# A minibinder for a CHAP domain-containing protein

The target was a CHAP domain-containing protein from Sphingobacteriales.

Target sequence: MVYQSIKKQNTQKNKQLISIAKSQIGIREATGNNDGAAVEQYLAYTGNKKGEPWCASFVSWVFGQAGFKQPKTAWSPSLFPKGRLISEVTPASVFGIYFPDKGRIAHAGLVERQQGSWIYTIEGNTNMVGSREGDGVYRKLRHVRTIKCYADWINTKGGAK

Starting binder: MDKKFKEEAASLLYQGKMDEANKLADKYIAEKKVKDILSDKETQEEYFDIGAYFIPIIEEVEELKAANQ

Predicted complex (target, then binder):
Amino acid sequence: MVYQSIKKQNTQKNKQLISIAKSQIGIREATGNNDGAAVEQYLAYTGNKKGEPWCASFVSWVFGQAGFKQPKTAWSPSLFPKGRLISEVTPASVFGIYFPDKGRIAHAGLVERQQGSWIYTIEGNTNMVGSREGDGVYRKLRHVRTIKCYADWINTKGGAK
Amino acid sequence: MDKKFKEEAASLLYQGKMDEANKLADKYIAEKKVKDILSDKETQEEYFDIGAYFIPIIEEVEELKAANQ
Repeated sequence: MVYQSIKKQNTQKNKQLISIAKSQIGIREATGNNDGAAVEQYLAYTGNKKGEPWCASFVSWVFGQAGFKQPKTAWSPSLFPKGRLISEVTPASVFGIYFPDKGRIAHAGLVERQQGSWIYTIEGNTNMVGSREGDGVYRKLRHVRTIKCYADWINTKGGAK
Repeated sequence: MDKKFKEEAASLLYQGKMDEANKLADKYIAEKKVKDILSDKETQEEYFDIGAYFIPIIEEVEELKAANQ
């Protein structure tokens, strides 16, 4: 059945994305200035240079490592186009954090899983609301009330991805 | 984040009572009575601090369970 085959592939893709992201936990910037071999690899994937914010580049890189052509952006608002927004969180969903002082989503990462009102996440450049000086890739715990929105880049909506 | 909350939450987490610790955190945050969490930086930082406090305890408990299997 095509529907059952698609669900099986999406479940395998979720696990692959999470495994790739987990393999990066512990990566740290070399000097604290959005730099270091791994950080620069994430940035280069999205066409960016060291010293630039890299949370969205990390998300993009994880998807790229799993064979996805998109998302591919260093701009965190672009991870949340209307056609990709979801209301039910699943493993490897992309989550976005709204920064009130910037008036936009300014941080993003991957959902590992949800437990109650909390999500376990894997994030690059994870720091501080408003900070571009995050220092690495971390597994974190975030409350669902602090999340602006979620996006699904695994399932096809209007075309194969 | 106050000391009493931290001690109660940690106790629950070390007992493997994640759902109870989550309910305690929800209650603690509800006392803030903030209408729009997404626009209130201080409440967002408190949620962040709670998560940062929980995660190493949860991981320690997970490691102990794995070692005993």

Nothing was measured: the structures were predicted, and each mutation's effect was judged from a computed assessment of the interface.

## The central helix contacts

The first candidate was S39->L/Y47->T. In the binder's loop, S39 had grazed target P100, while Y47 in helix 3 had packed against target H143, R145 and T146 and hydrogen-bonded to R145. Predicted affinity fell steeply from that of the starting design. The binder shifted, L39 met target T146, and T47 found no stable partner, suggesting that threonine could not replace the aromatic ring.

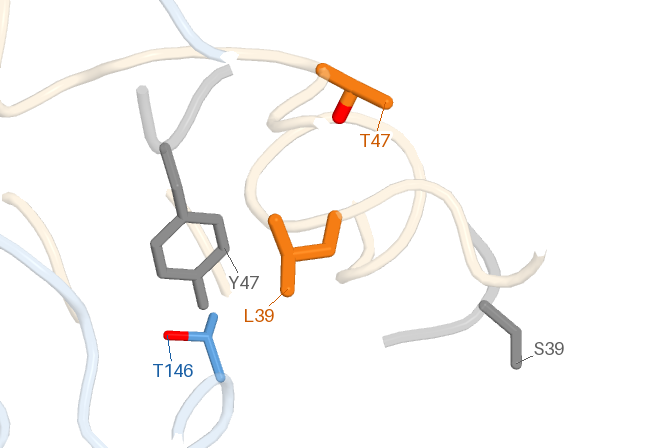
S39->L/Y47->T near target T146, with the old binder laid onto the new pose, old side chains gray, new ones orange and target residues blue. Each close-up shows one of several predicted models, with close polar atoms joined by dashes; the description keeps to bonds found in a majority of the models.

D26->P/Q44->R replaced a helix 2 aspartate that hydrogen-bonded to target S117 and H143, and a helix 3 glutamine that brushed target Y98, P100 and T146. The pair was predicted to impair binding severely. No reliable pose emerged; proline may have disturbed the helix, although its effect was not isolated.

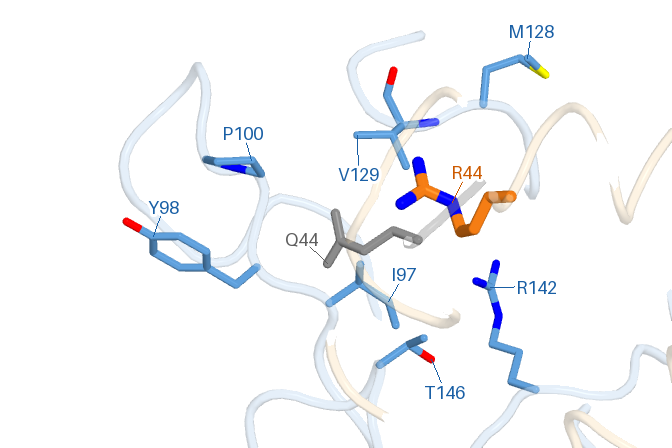
Q44->R, overlaid on the earlier pose, near target Y98, P100 and T146.

A52->D changed a helix 3 alanine with no lasting target contact. It was predicted to improve binding and became the running best. D52 formed a salt bridge with target K140, the likely source of the gain. Binder K41 also paired with target D101, and binder Q44 hydrogen-bonded to the backbone of target Y98.

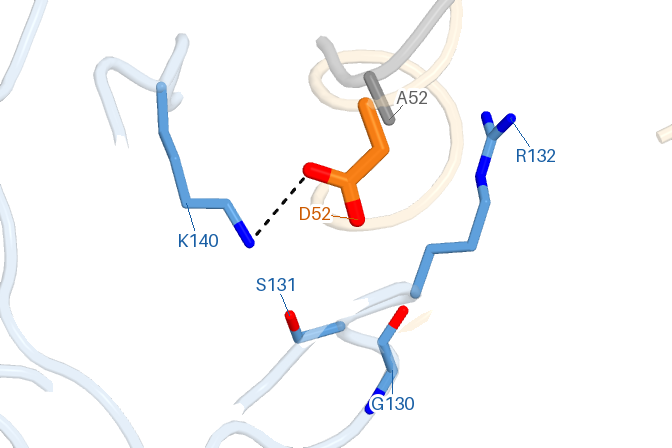
A52->D beside target G130, S131, R132 and K140.

Farther along helix 3 came I55->F/E59->P. I55 had rested on target Y120, K140 and L141, and E59 had formed a salt bridge with target R139. This candidate was far inferior by the score and could not be placed with confidence. Crowding by phenylalanine, loss of the charge and a proline within the helix were all plausible causes.

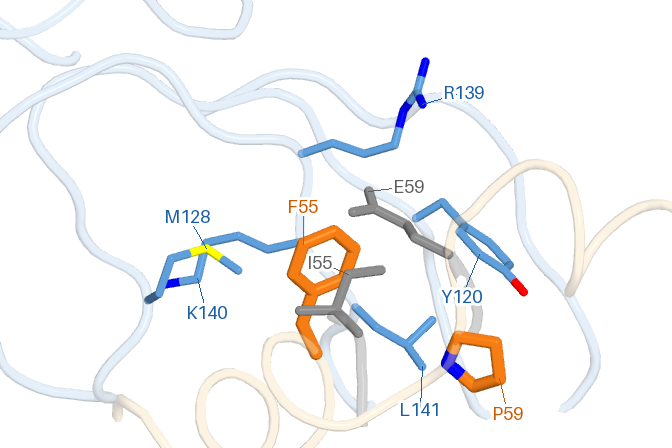
I55->F/E59->P with target Y120, R139, K140 and L141.

## The rim and the polar contacts

In M18->I/E63->A, the helix 2 methionine had touched target Q115 and W118, whereas the helix 3 glutamate had no regular partner. Predicted affinity rose, and both mutations joined the running best. I18 stayed against target Q115 and A63 remained unengaged. Binder D19 gained a hydrogen bond to target Q115, while target W118 exchanged a hydrogen bond with binder N22 for one with D26 and met binder I29. Helix 2 may have seated better, but neither mutation could be credited separately.

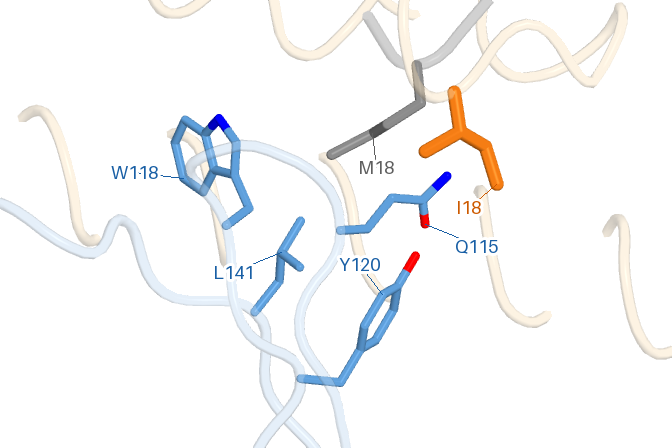
M18->I near target Q115 and W118.

S39->T/Q44->S/D52->V came next. S39 had skimmed target P100; Q44 had packed on that proline and bonded to the backbone of target Y98; D52 had engaged target M128, V129 and K140. Predicted binding was greatly reduced. T39 behaved much as serine had, S44 lost contact, and V52 kept only target M128. Binder K41 also parted from target D101, so the loss of polar pairings probably mattered.

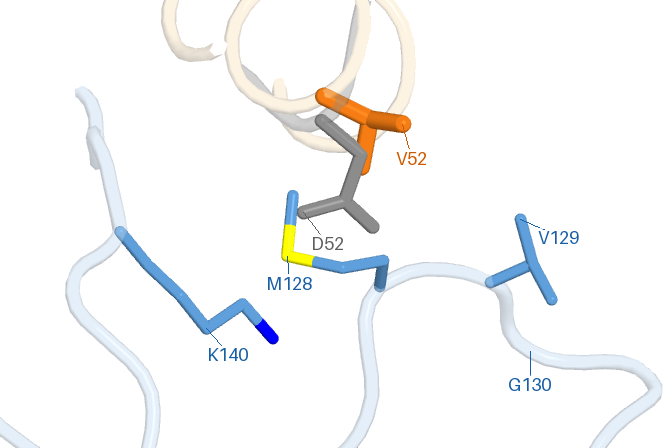
D52->V beside target M128, V129, G130 and K140.

## The loop and the nonpolar face

D26->A/L38->F/I55->V altered the aspartate bonded to target W118 and H143, a loop leucine lying on target T146 and K148, and the isoleucine on target Y120, K140 and L141. The combination was predicted to be strongly deleterious. F38 reached target Y98, I147 and K148, but A26 disengaged and V55 retained only target K140. These losses, perhaps with repulsion as binder K41 approached target R132, seemed to outweigh the new packing.

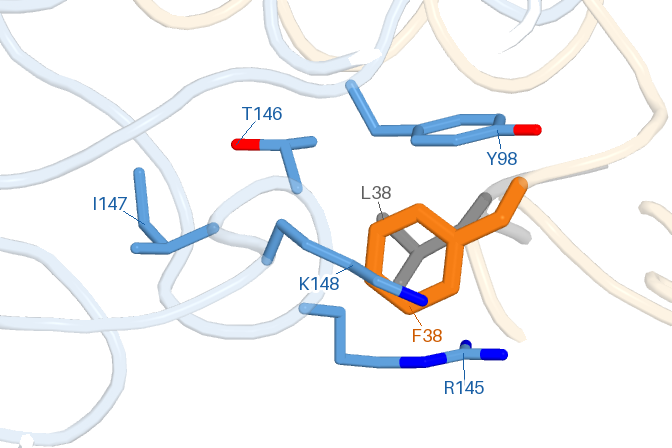
L38->F among target Y98, T146, I147 and K148.

D26->V/L38->M/I58->N changed the same aspartate and leucine, along with I58, which had packed on target Y120 from helix 3. Predicted affinity dropped sharply, and the pose was uncertain. Valine lacks aspartate's hydrogen-bonding side chain, and asparagine may have been too polar for the tyrosine ring.

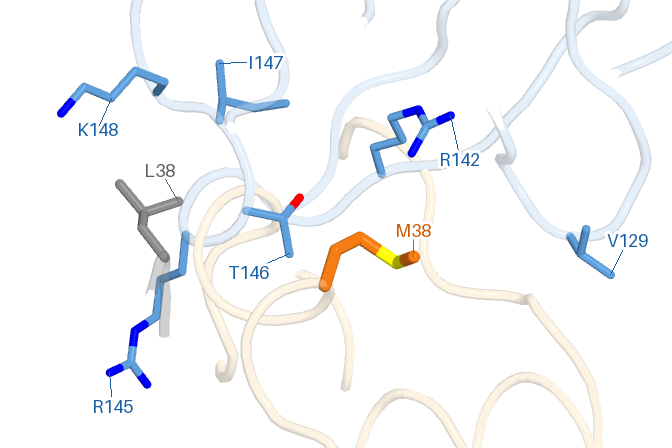
L38->M, overlaid on the earlier pose, near target T146 and K148.

I50->V/F54->M involved helix 3 residues resting on target W118 and L141, respectively. By the score, the candidate was much inferior to the running best. Both new residues kept those partners, so their own contacts did not explain the result. Elsewhere, binder I29 left target W118, binder L38 left target T146, and a backbone hydrogen bond between binder V34 and target R145 disappeared.

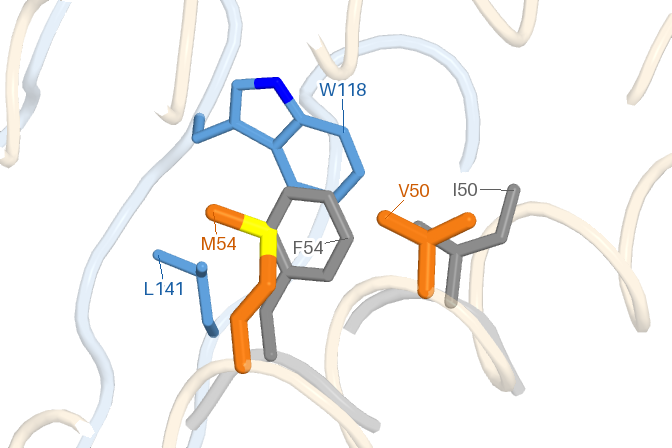
I50->V/F54->M against target W118 and L141.

With L38->Y/Y47->S, the residues replaced were the leucine on target T146 and K148 and the tyrosine on target H143, R145 and T146. A large fall in predicted affinity followed. Neither replacement held a contact, and in the shifted pose binder I55 lost target K140 and binder I58 lost target Y120. This again suggested an anchoring role for Y47.

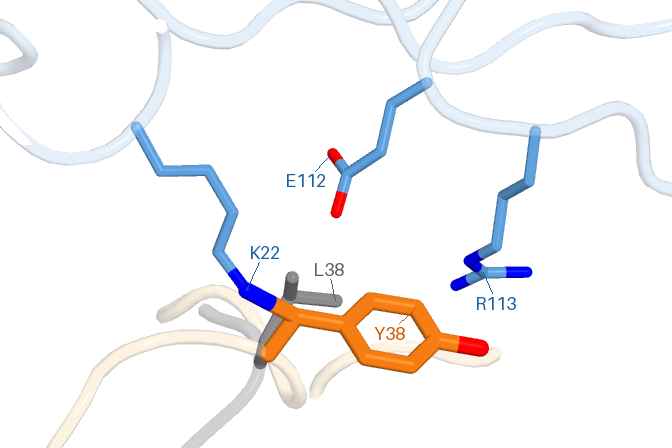
L38->Y, with the old binder laid onto the new pose, near target K22, E112 and R113.

Y47->V/F48->P/G51->A changed that tyrosine and its helix neighbors: F48 had touched target T146, and G51 had lightly met target W118 and L141. The set was predicted to impair binding greatly and gave no dependable pose. Lost aromatic packing, distortion by proline or crowding at position 51 could each have contributed.

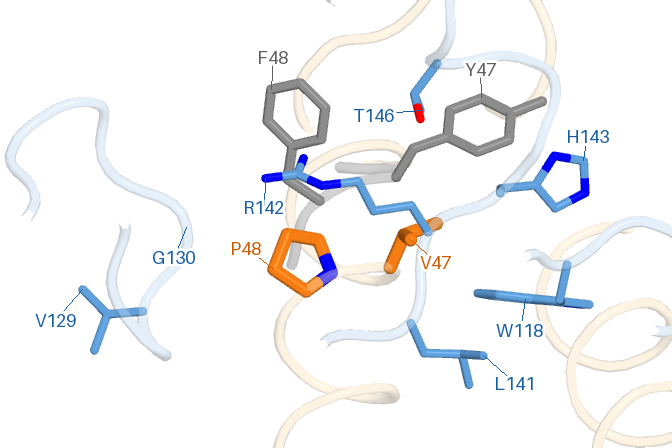
Y47->V/F48->P near target W118, R142, H143 and T146.

## The charged positions

E46->L replaced a helix 3 glutamate that had no persistent target contact. The mutation was predicted to be neutral and was not carried forward. Although binder F48 gained packing on target M128, L46 itself found no partner, which probably explained the indifference.

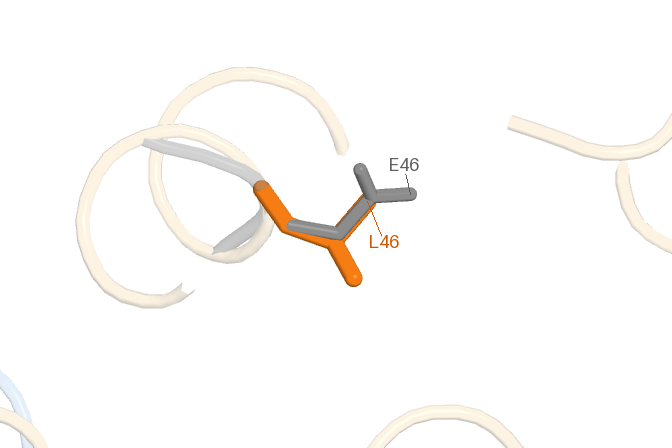
E46->L, with no target residue near enough to be drawn.

D52->A removed the aspartate that packed on target M128 and V129, hydrogen-bonded to the V129 backbone and paired with target K140. Predicted binding was reduced. Alanine made no lasting contact, and the links from binder V34 to target R145 and from binder K41 to target D101 vanished. This reversal supported a preference for a carboxylate beside the target lysine.

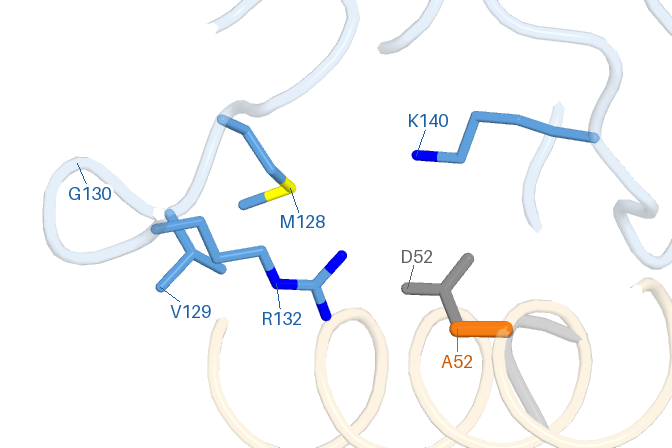
D52->A beside target M128, V129 and K140.

D26->E/Y47->E/F54->M lengthened the acid bonded to target W118 and H143, put a charge in place of the tyrosine on target H143, R145 and T146, and replaced the ring on target L141. The candidate was far inferior by the score, with no trustworthy pose. Loss of Y47 was a plausible contributor, in line with the earlier replacements there.

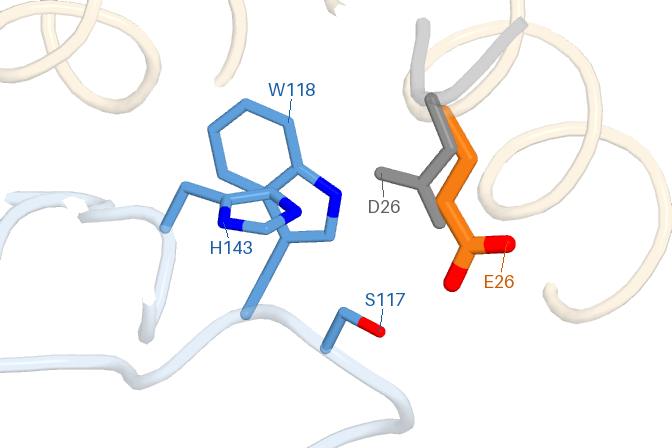
D26->E, overlaid on the earlier pose, with target S117, W118 and H143.

## The packing around target W118 and Y120

In I29->K/L38->F/I58->V, I29 of helix 2 had lain on target W118, L38 on target T146 and K148, and I58 on target Y120. Together the mutations were predicted to be highly deleterious. The binder's placement was unresolved, so poorer packing on the target's aromatic rings remained a conjecture.

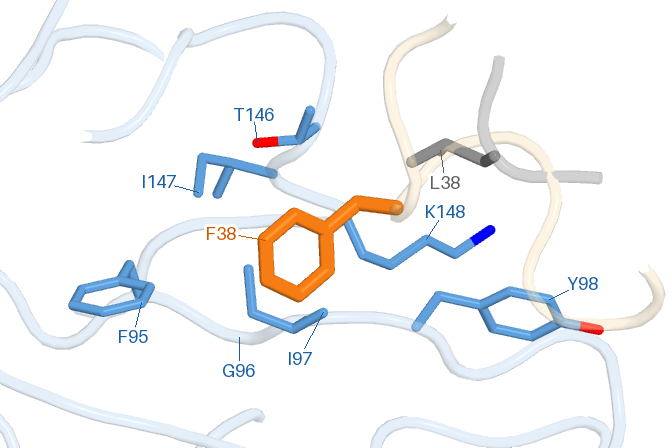
L38->F, overlaid on the earlier pose, near target Y98, T146 and K148.

I37->G/I50->V/F54->M removed a loop side chain that touched target R145 and repeated the substitutions facing target W118 and L141. Predicted binding was improved, making this the running best. G37 had no stable contact, V50 and M54 kept their partners, and binder V34 and L38 released the target. Meanwhile, binder Y47 reached target W118, and binder N22 and D52 hydrogen-bonded to the backbones of target Q115 and G130, respectively. Because I50->V/F54->M alone had fared badly on the same parent, glycine made the difference in this context, perhaps by loosening the loop so that the helices could settle.

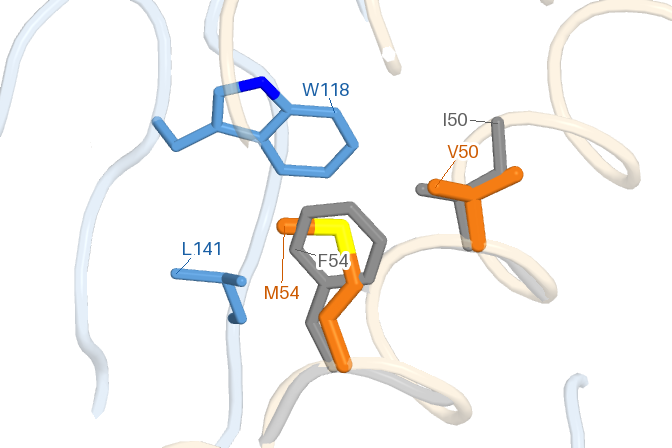
I50->V/F54->M beside target W118 and L141.

D26->E/F48->D/I58->L changed the aspartate on target W118 and H143, the phenylalanine now nestled among target I97, F99, G130 and T146, and the isoleucine on target Y120. Predicted affinity fell. E26 hydrogen-bonded to target S117 and H143, D48 formed a salt bridge with target R142, and L58 kept its partner. The new polar links apparently did not repay the missing aromatic packing and the contacts lost at binder N22, I29 and Q44.

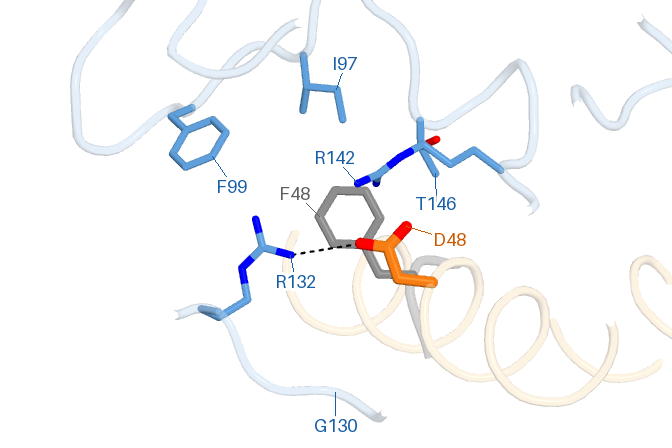
F48->D among target I97, F99, G130, R142 and T146.

## The interface as a whole

The best design carried M18->I/I37->G/I50->V/A52->D/F54->M/E63->A. It was far superior to the start by the score, and its interface was modelled with confidence.

Final binder: MDKKFKEEAASLLYQGKIDEANKLADKYIAEKKVKDGLSDKETQEEYFDVGDYMIPIIEEVEALKAANQ

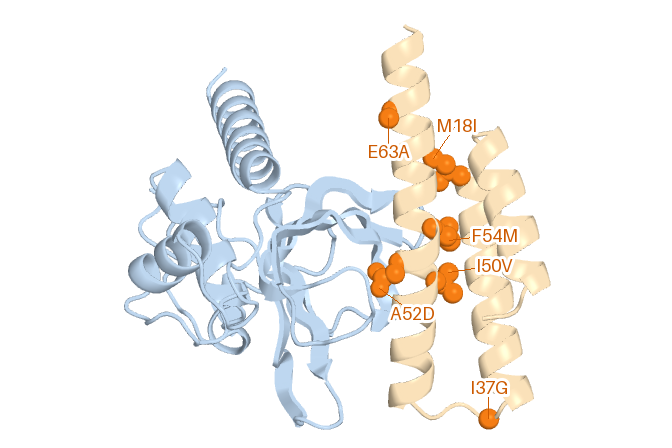
The final complex, with the target pale blue, the binder pale orange and side chains that differ from the start as orange spheres.

The predictions favored aspartate at binder position 52, facing target K140, the preference most directly tested. Evidence from combined mutations favored aromatic residues at 47 and 48: tyrosine across target W118, H143, R145 and T146, and phenylalanine against target I97 and F99. It also favored D26 for hydrogen bonds to target W118 and H143, and nonpolar side chains at 29, 50, 54, 55 and 58 over target W118, Y120 and L141. Binder I18, D19 and N22 met target Q115, while the acidic E59 and E62 complemented the patch formed by target R113 and R139.

Position 46 tolerated leucine, whereas V50 with M54 was favored only alongside G37. The predictions argued against candidates that put proline in a helix, replaced Y47, removed the charge at 52, or traded nonpolar packing for polar side chains.